Q: The target is a KOW domain-containing protein from an unclassified Autographiviridae phage, or possibly one domain of it. Where does the antibody Fv sit on it?

Target sequence: MATLKPLVKFKQGDIVTLKAAKGPFDAGTQGSVVDIAFDGTVLSYTVRVPDDVYGNADIRDTKEADIELVPGQAARN

Starting Fv: VH: EVKLLESGPGLVQPSQTLSLTCTVSGFSLTSYRVSWVRQPPGKGLEWIAAITNLGIKYYNSALKSRLSINRDTSKSQVFLKMNSLQTEDTAIYFCTRGTTPSPMLYWGPGTMVTVSS VL: DIQMTQSPPSLSASLGDKVTITCQASQDIENYVAWYQQKPGKAPRQLIRYDYQLLLGTPSRFSGSGSGRDFSFSISNVASEDIASYYCLQESSGNTFGAGTKLEIK

Predicted complex (target, then binder):
């Protein structure tokens, strides 16, 4: 069974901002893409957010439409 | 140091409008969410409303028709208004500051509001 | 709106006991649960975020677990300073507190 590889809009290390609230994460939250997963049907991102109490918190199951790139903050490579 | 301090009228009559102020220091309102939570005497906590760092407003759906949350970022103040007060609105009212993903991490000491005819 | 059904409404424990408080959400909320402690006459204090992550200053005898709809909060080795009311909070869509659990030490 062949799995189609989706065209991804963001890459690991990109700095993105959340367009709308997701759970306890408000719209405008910024973080870095730390994982990109495709299960054969659904493309999802994990966005790692700095946390002023415990370092980092991860926003799991983020869709491409939920985030946008922060200009000048894209990962290098 | 993060601080929040609630102020309000203390005693109000039924049908009047409650006006509460949360004065904050140690952070900018443009960087953090502030929420209001109330607690009737001897009862549990009830989340009421929030205003995000971007100024987006959220309300408890059961109370939404009576609520208005606003802020003045230059004065470091968040305001809550509640219309058509009833005795069931008697409570300690707290304001809180969150951070993502901890929306209610820092709390004020609360202000008691008594609604009585 | 998401409802949080917290139980039991009250507990009586001896020093050193392990106690467990539960919350059930009316729908799947992933792991977006926080736990708060409120001592008499004080503002609430957050103990746990994200279901299981202890905040700075939370003693290690406190713990949380669960996912989806069913969540637990436990205190091992209960001490006299644990006399308080405890609340779960869902953070998936808006915010909803559970009704609370009052812990007393006999």

A: Mostly on two stretches rich in loops, A21 to T29 and V49 to D61, where P24, F25, V53 and Y54 offer nonpolar surface among the acidic D26, D51 and D52. All structures and binding effects here are computed, not measured, and may be mistaken. Binder residues are marked HC (heavy chain) or LC (light chain), each numbered sequentially; unmarked residues are the target's. The parent is the best design so far.

Q: What comes of L to W at HC position 54, Y to L at LC position 32 and L to V at LC position 54?

A: Predicted binding is reduced. HC W54 gains a hydrogen bond to the G28 backbone and LC V54 grazes Y54, but LC L32 largely loses the tyrosine's contact with G23 and P24. HC T100 also loses its bond to the P24 backbone, so loosening this loop may outweigh the gains.

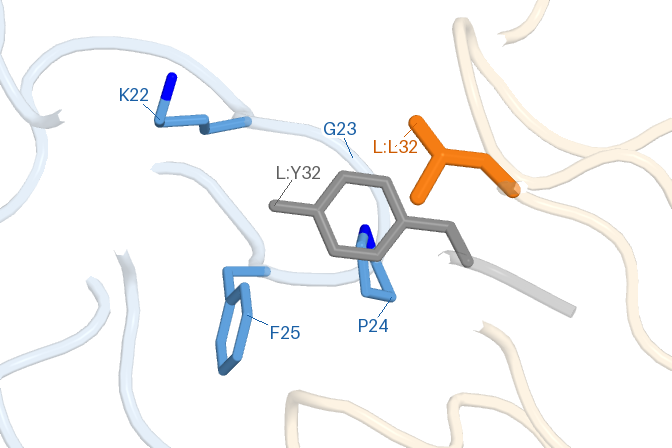
Y to L at LC position 32 beside target K22 to F25, with the old side chain gray, the new one orange and the target blue. Only one of the repeated predictions is pictured each time, with dashes for its possible hydrogen bonds; the discussion ignores those that don't recur across predictions.

Q: And L to I at LC position 56?

A: Predicted binding is essentially unchanged, so the parent stays. Either isomer rests against target Y54, although LC Y50 loses its hydrogen bond to the D58 backbone.

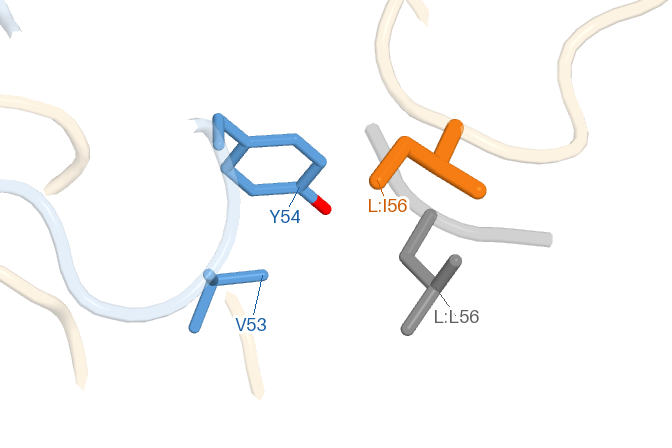
L to I at LC position 56, with target V53 and Y54.

Q: What about T to H at HC position 52, T to I at HC position 100 and E to Y at LC position 91?

A: This mutant is expected to be a weaker binder. The original residues touch D26, P24 and F25, but the mutant cannot be placed reliably, so its contacts offer no explanation.

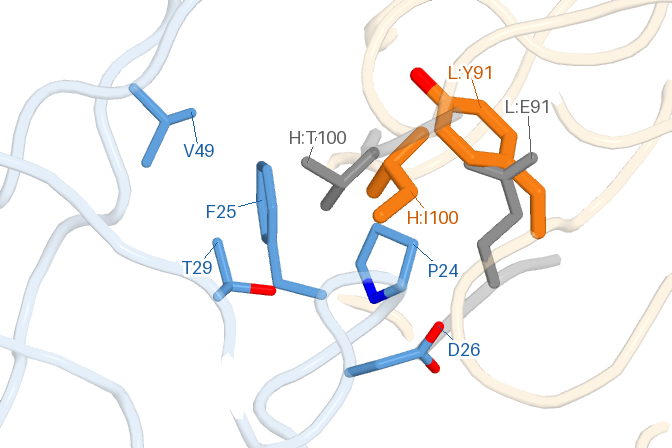
T to I at HC position 100 and E to Y at LC position 91, near target P24, F25 and V49.

Q: And T to V at HC position 100, alone?

A: Predicted binding is improved, and this becomes the parent. Threonine touches F25 and hydrogen-bonds to the P24 backbone. Valine gives up that bond and nestles against both F25 and V49, while HC T99 gains a hydrogen bond to D51. A methyl probably suits this nonpolar patch better than a hydroxyl.

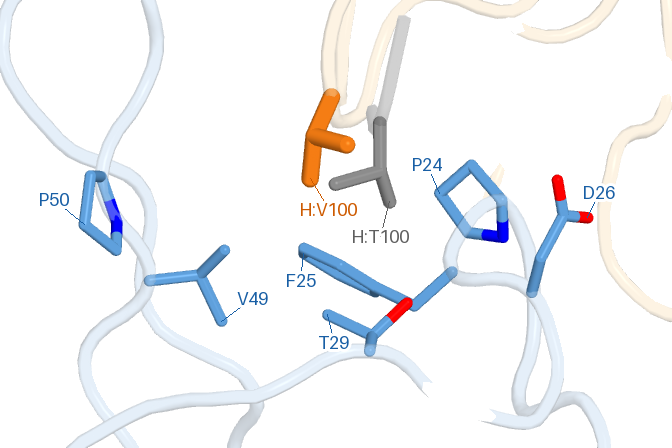
T to V at HC position 100, with target P24, F25 and V49.

Q: How about Y to H at HC position 32, P to A at HC position 101 and L to A at LC position 55?

A: Together they are expected to enhance affinity, and all are carried forward. HC H32 keeps the tyrosine's hydrogen bond to D52. Both alanines give up close contact, HC A101 with P24, F25 and A57, and LC A55 with Y54. However, backbone hydrogen bonds appear from HC V100 to D51 and from LC L56 to Y54. Smaller residues may let the loops settle closer, though no single mutation can be credited.

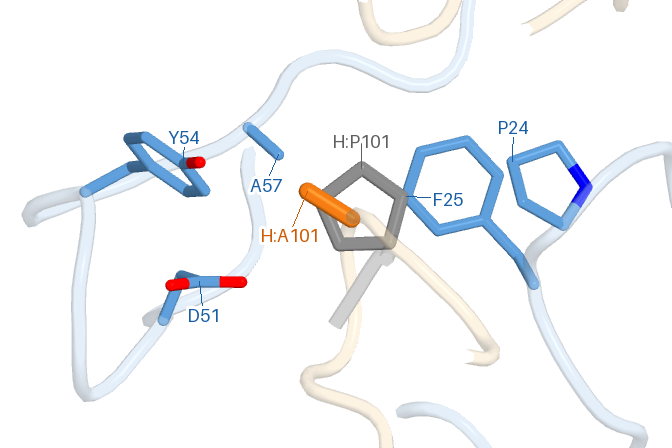
P to A at HC position 101, with target P24, F25, D51 and A57.

Q: What does E to L at LC position 91 do?

A: It leaves predicted binding about the same and is not kept. Both side chains lean on P24, suggesting that this contact needs no charge.

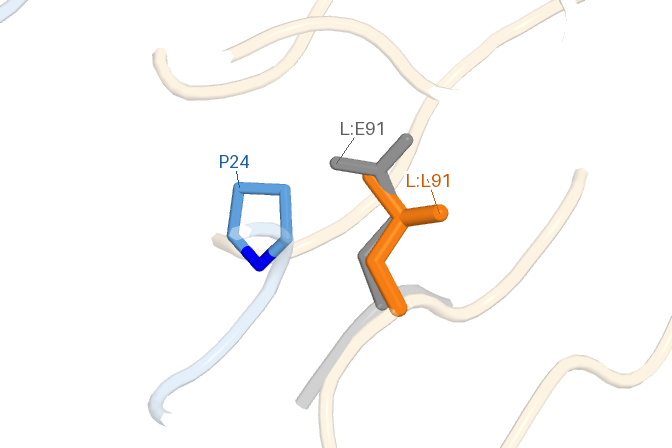
E to L at LC position 91, beside target P24.

Q: What about V to T at HC position 100, D to A at LC position 51 and A to L at LC position 55?

A: The combination is predicted to impair binding. HC T100 keeps valine's contacts and adds a hydrogen bond to the P50 backbone, LC L55 regains close contact with Y54, and LC A51 loses only a faint touch on R60. These contacts do not explain the decline, though it agrees with the earlier preference for valine.

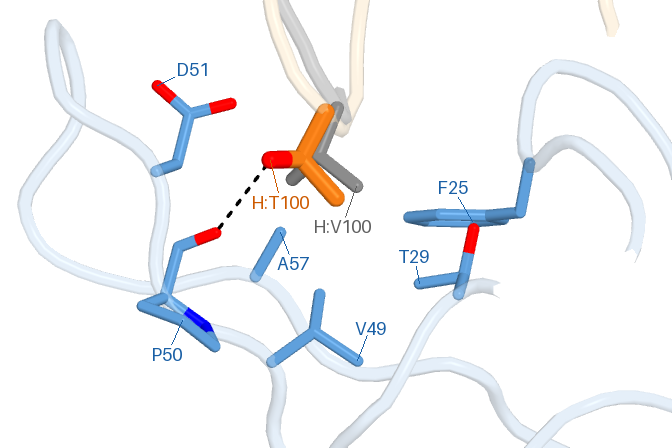
V to T at HC position 100, with target F25, V49, P50 and D51.

Q: And H to Y at HC position 32, T to S at HC position 99 and E to Y at LC position 30?

A: Predicted binding is reduced. HC Y32 still bonds to D52, and LC Y30 removes a negative charge near D61. HC S99 keeps the bond to D51 but loses threonine's snug fit against D51 and V53. HC Y106 also leaves V53 and LC L56 loosens from Y54, which may cost more than HC I56 gains at A27.

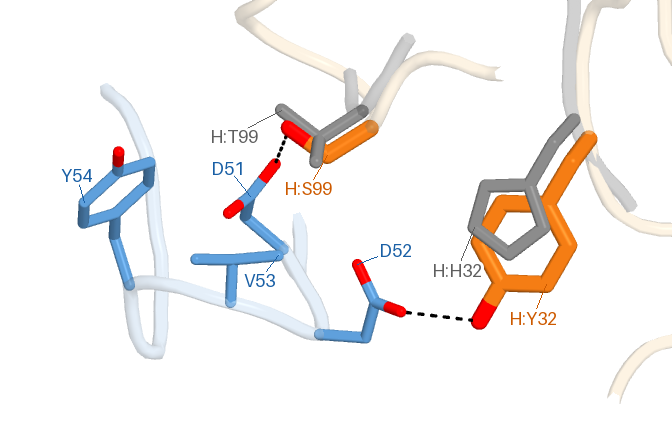
T to S at HC position 99 and H to Y at HC position 32, with target D51 to Y54.

Q: What happens with R to N at HC position 33?

A: This mutation is expected to reduce affinity. A salt bridge with D26 becomes a neutral hydrogen bond, so the positive charge probably matters. Elsewhere, LC E91 loosens from P24 and LC Y32 gains a bond to K22.

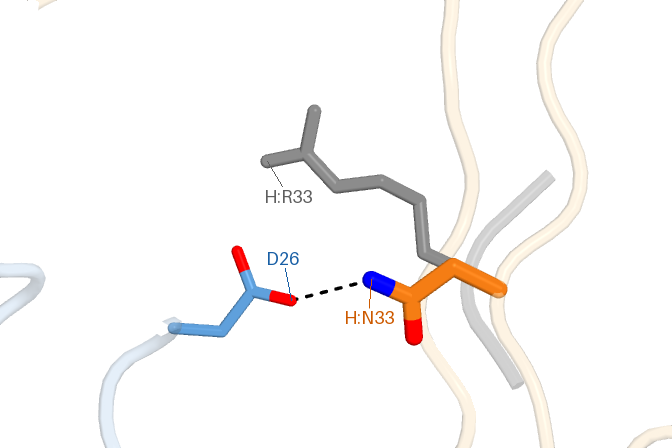
R to N at HC position 33, beside target D26.

Q: How do I to Y at HC position 56, A to E at LC position 55 and E to L at LC position 91 fare?

A: Predicted binding is roughly unchanged. LC E55 and HC S102 gain hydrogen bonds to Y54 while LC L56 loses its hold there, perhaps an even trade. HC Y56 only brushes A27, as isoleucine does, and LC L91 just skims G23 and P24.

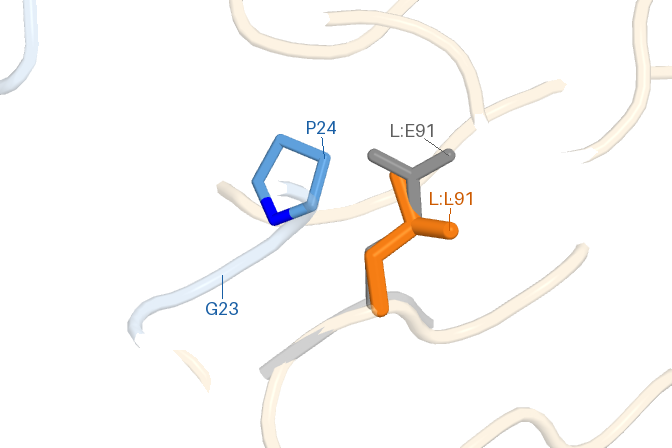
E to L at LC position 91, with target G23 and P24.

Q: And I to M at HC position 56?

A: Expected affinity holds steady. Methionine lies more closely against A27, but so small a patch seems to add little.

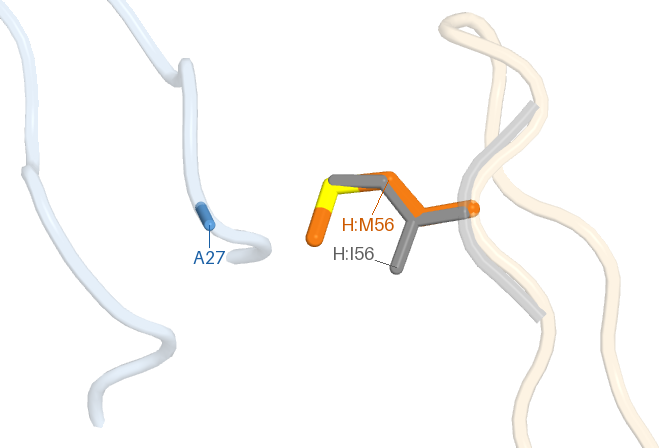
I to M at HC position 56, beside target A27.

Q: What of T to N at HC position 99, Y to H at LC position 50 and E to D at LC position 91?

A: This mutant is expected to be a much weaker binder. HC N99 bonds to D52 as well as D51 but leaves V53, and the bonds from HC H32 to D52 and the HC V100 backbone to D51 disappear. LC H50 keeps P24 but loses F25 and D58, and the shorter LC D91 hardly reaches P24. New contacts with A27, T29 and Y54 apparently cannot compensate.

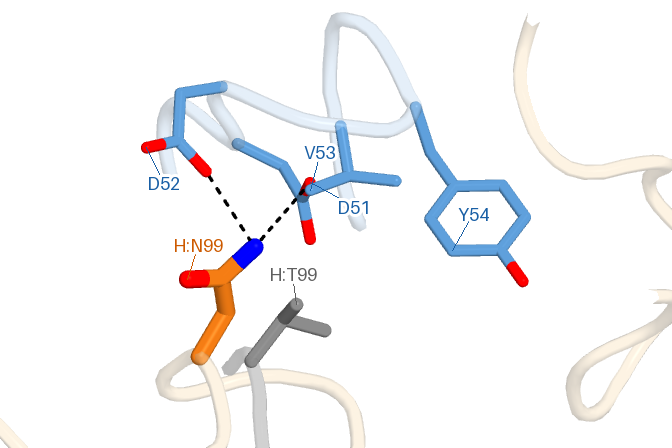
T to N at HC position 99, with target D51 to Y54.

Q: What about P to M at HC position 103?

A: Predicted binding hardly moves, although methionine turns a glancing touch on P24 into close contact and LC Y32 gains a hydrogen bond to K22.

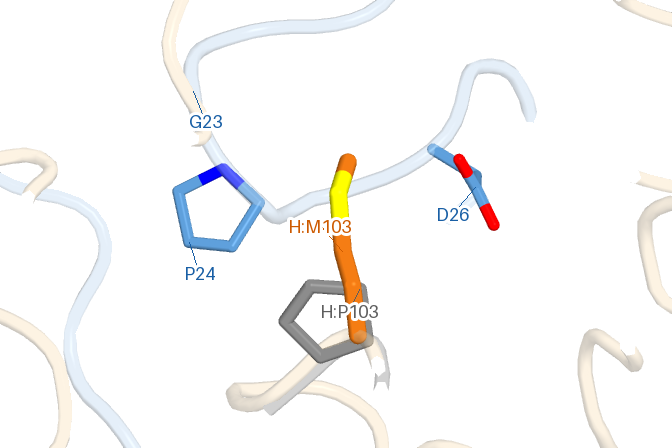
P to M at HC position 103, with target G23, P24 and D26.

Q: And E to Q at LC position 30?

A: No real change in affinity is predicted. Glutamine removes the negative charge near D61 but finds no lasting partner, suggesting that the repulsion costs little.

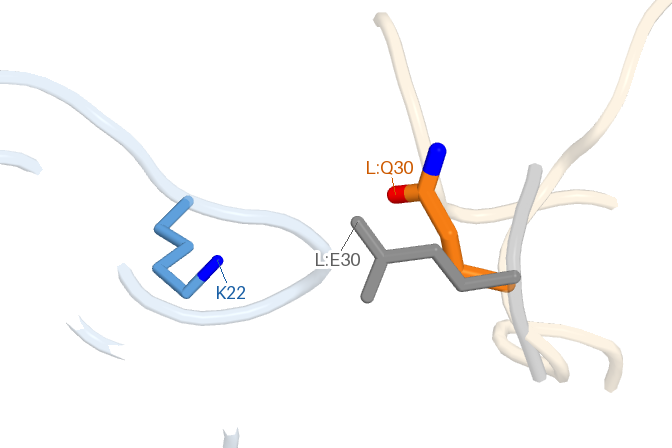
E to Q at LC position 30, near target K22.

Q: What follows from Y to F at HC position 58, Y to F at LC position 32 and L to G at LC position 56?

A: They are predicted to impair binding. HC F58 loses a faint contact with A21, while LC F32 still covers G23 and P24 and adds K22. LC G56 is the likeliest cause, since it gives up both leucine's close fit and its backbone hydrogen bond with Y54.

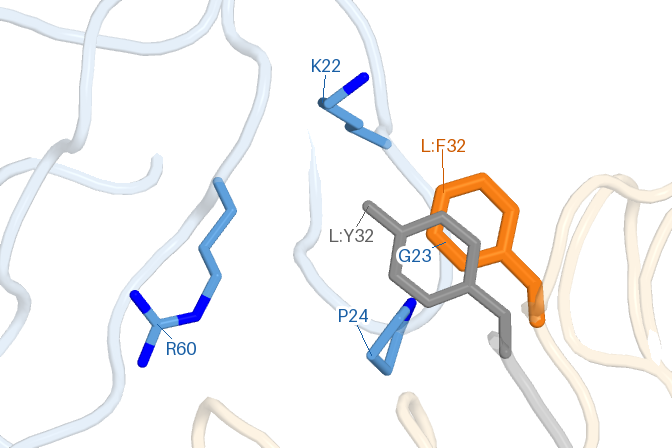
Y to F at LC position 32, with target K22, G23 and P24.

Q: How about V to A at HC position 100, E to P at LC position 30 and S to F at LC position 92?

A: Predicted binding is about unchanged. HC A100 loses F25 and V49 but keeps its backbone bond to D51, so filling that patch may be dispensable here. LC P30 removes the charge near D61, and LC F92, like serine, only grazes G23.

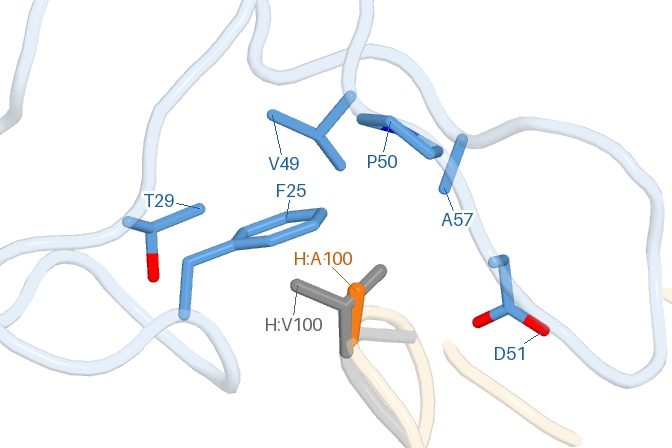
V to A at HC position 100, with target F25, V49 and D51.

Q: And on the LC, Y to E at position 50, L to I at position 56 and S to D at position 92?

A: The mutant is expected to bind much like its parent. LC E50 loses the ring's contact with P24 and F25 and the bond to D58. LC I56 keeps Y54 and adds V53, and LC Y32 bonds to K22, which may compensate. LC D92 stays at the fringe of G23.

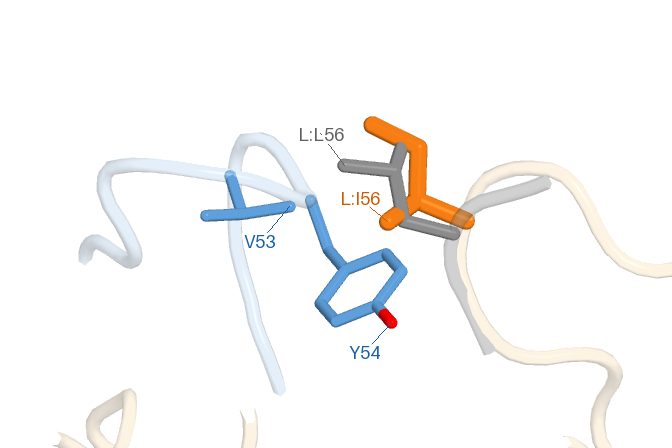
L to I at LC position 56, beside target V53 and Y54.

Q: What about R to N at HC position 97, Y to M at HC position 106 and E to N at LC position 91?

A: Predicted binding is greatly reduced. HC N97 loses the salt bridge to D52, HC M106 loses contact with V53, and LC N91 retains little hold on P24. The lost charge pair is a plausible cause, but it is not isolated.

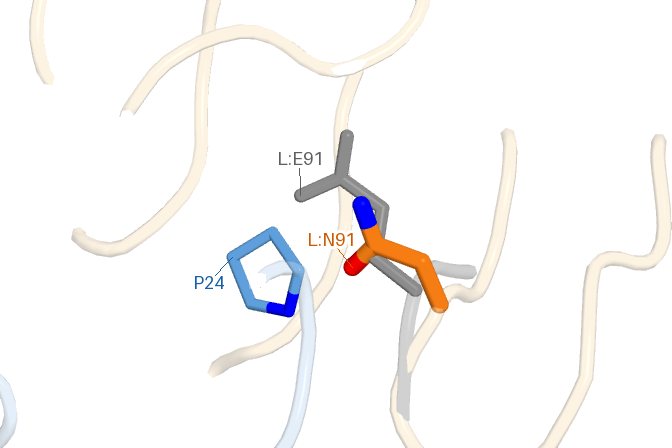
E to N at LC position 91, beside target P24.

Q: Which design is best overall?

A: The one with Y to H at position 32, T to V at position 100 and P to A at position 101 on the HC, plus L to A at LC position 55. It is expected to be a far stronger binder than the start, with moderate confidence in its modelled interface.

Its sequence: VH: EVKLLESGPGLVQPSQTLSLTCTVSGFSLTSHRVSWVRQPPGKGLEWIAAITNLGIKYYNSALKSRLSINRDTSKSQVFLKMNSLQTEDTAIYFCTRGTVASPMLYWGPGTMVTVSS VL: DIQMTQSPPSLSASLGDKVTITCQASQDIENYVAWYQQKPGKAPRQLIRYDYQLALGTPSRFSGSGSGRDFSFSISNVASEDIASYYCLQESSGNTFGAGTKLEIK

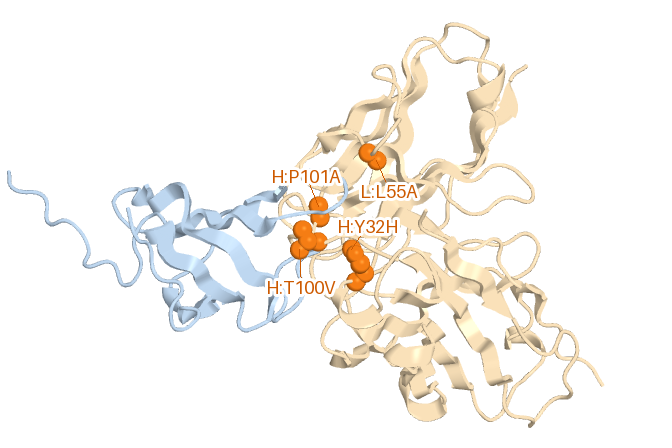
The final complex, with the target pale blue, the binder pale orange and the mutated side chains as orange spheres.

Q: What does this target want from a binder?

A: The predictions favor arginines facing its aspartates: HC R33 at D26 and, on less direct evidence, HC R97 at D52. Hydrogen bonds from HC H32, HC T99 and the HC V100 backbone further hold D51 and D52. A small nonpolar residue suits HC position 100, and alanines at HC position 101 and LC position 55 are favored in combination with HC H32.

Around that core, the predictions favor aromatic or aliphatic cover: a ring at LC position 32 over G23 and P24, HC Y106 on V53, and leucine or isoleucine at LC position 56 against Y54. They argue against neutralizing the arginines, replacing HC T99 or stripping that cover, though most of these warnings come from combined mutations. Extra contact at the rim, as with A27, brings little predicted gain.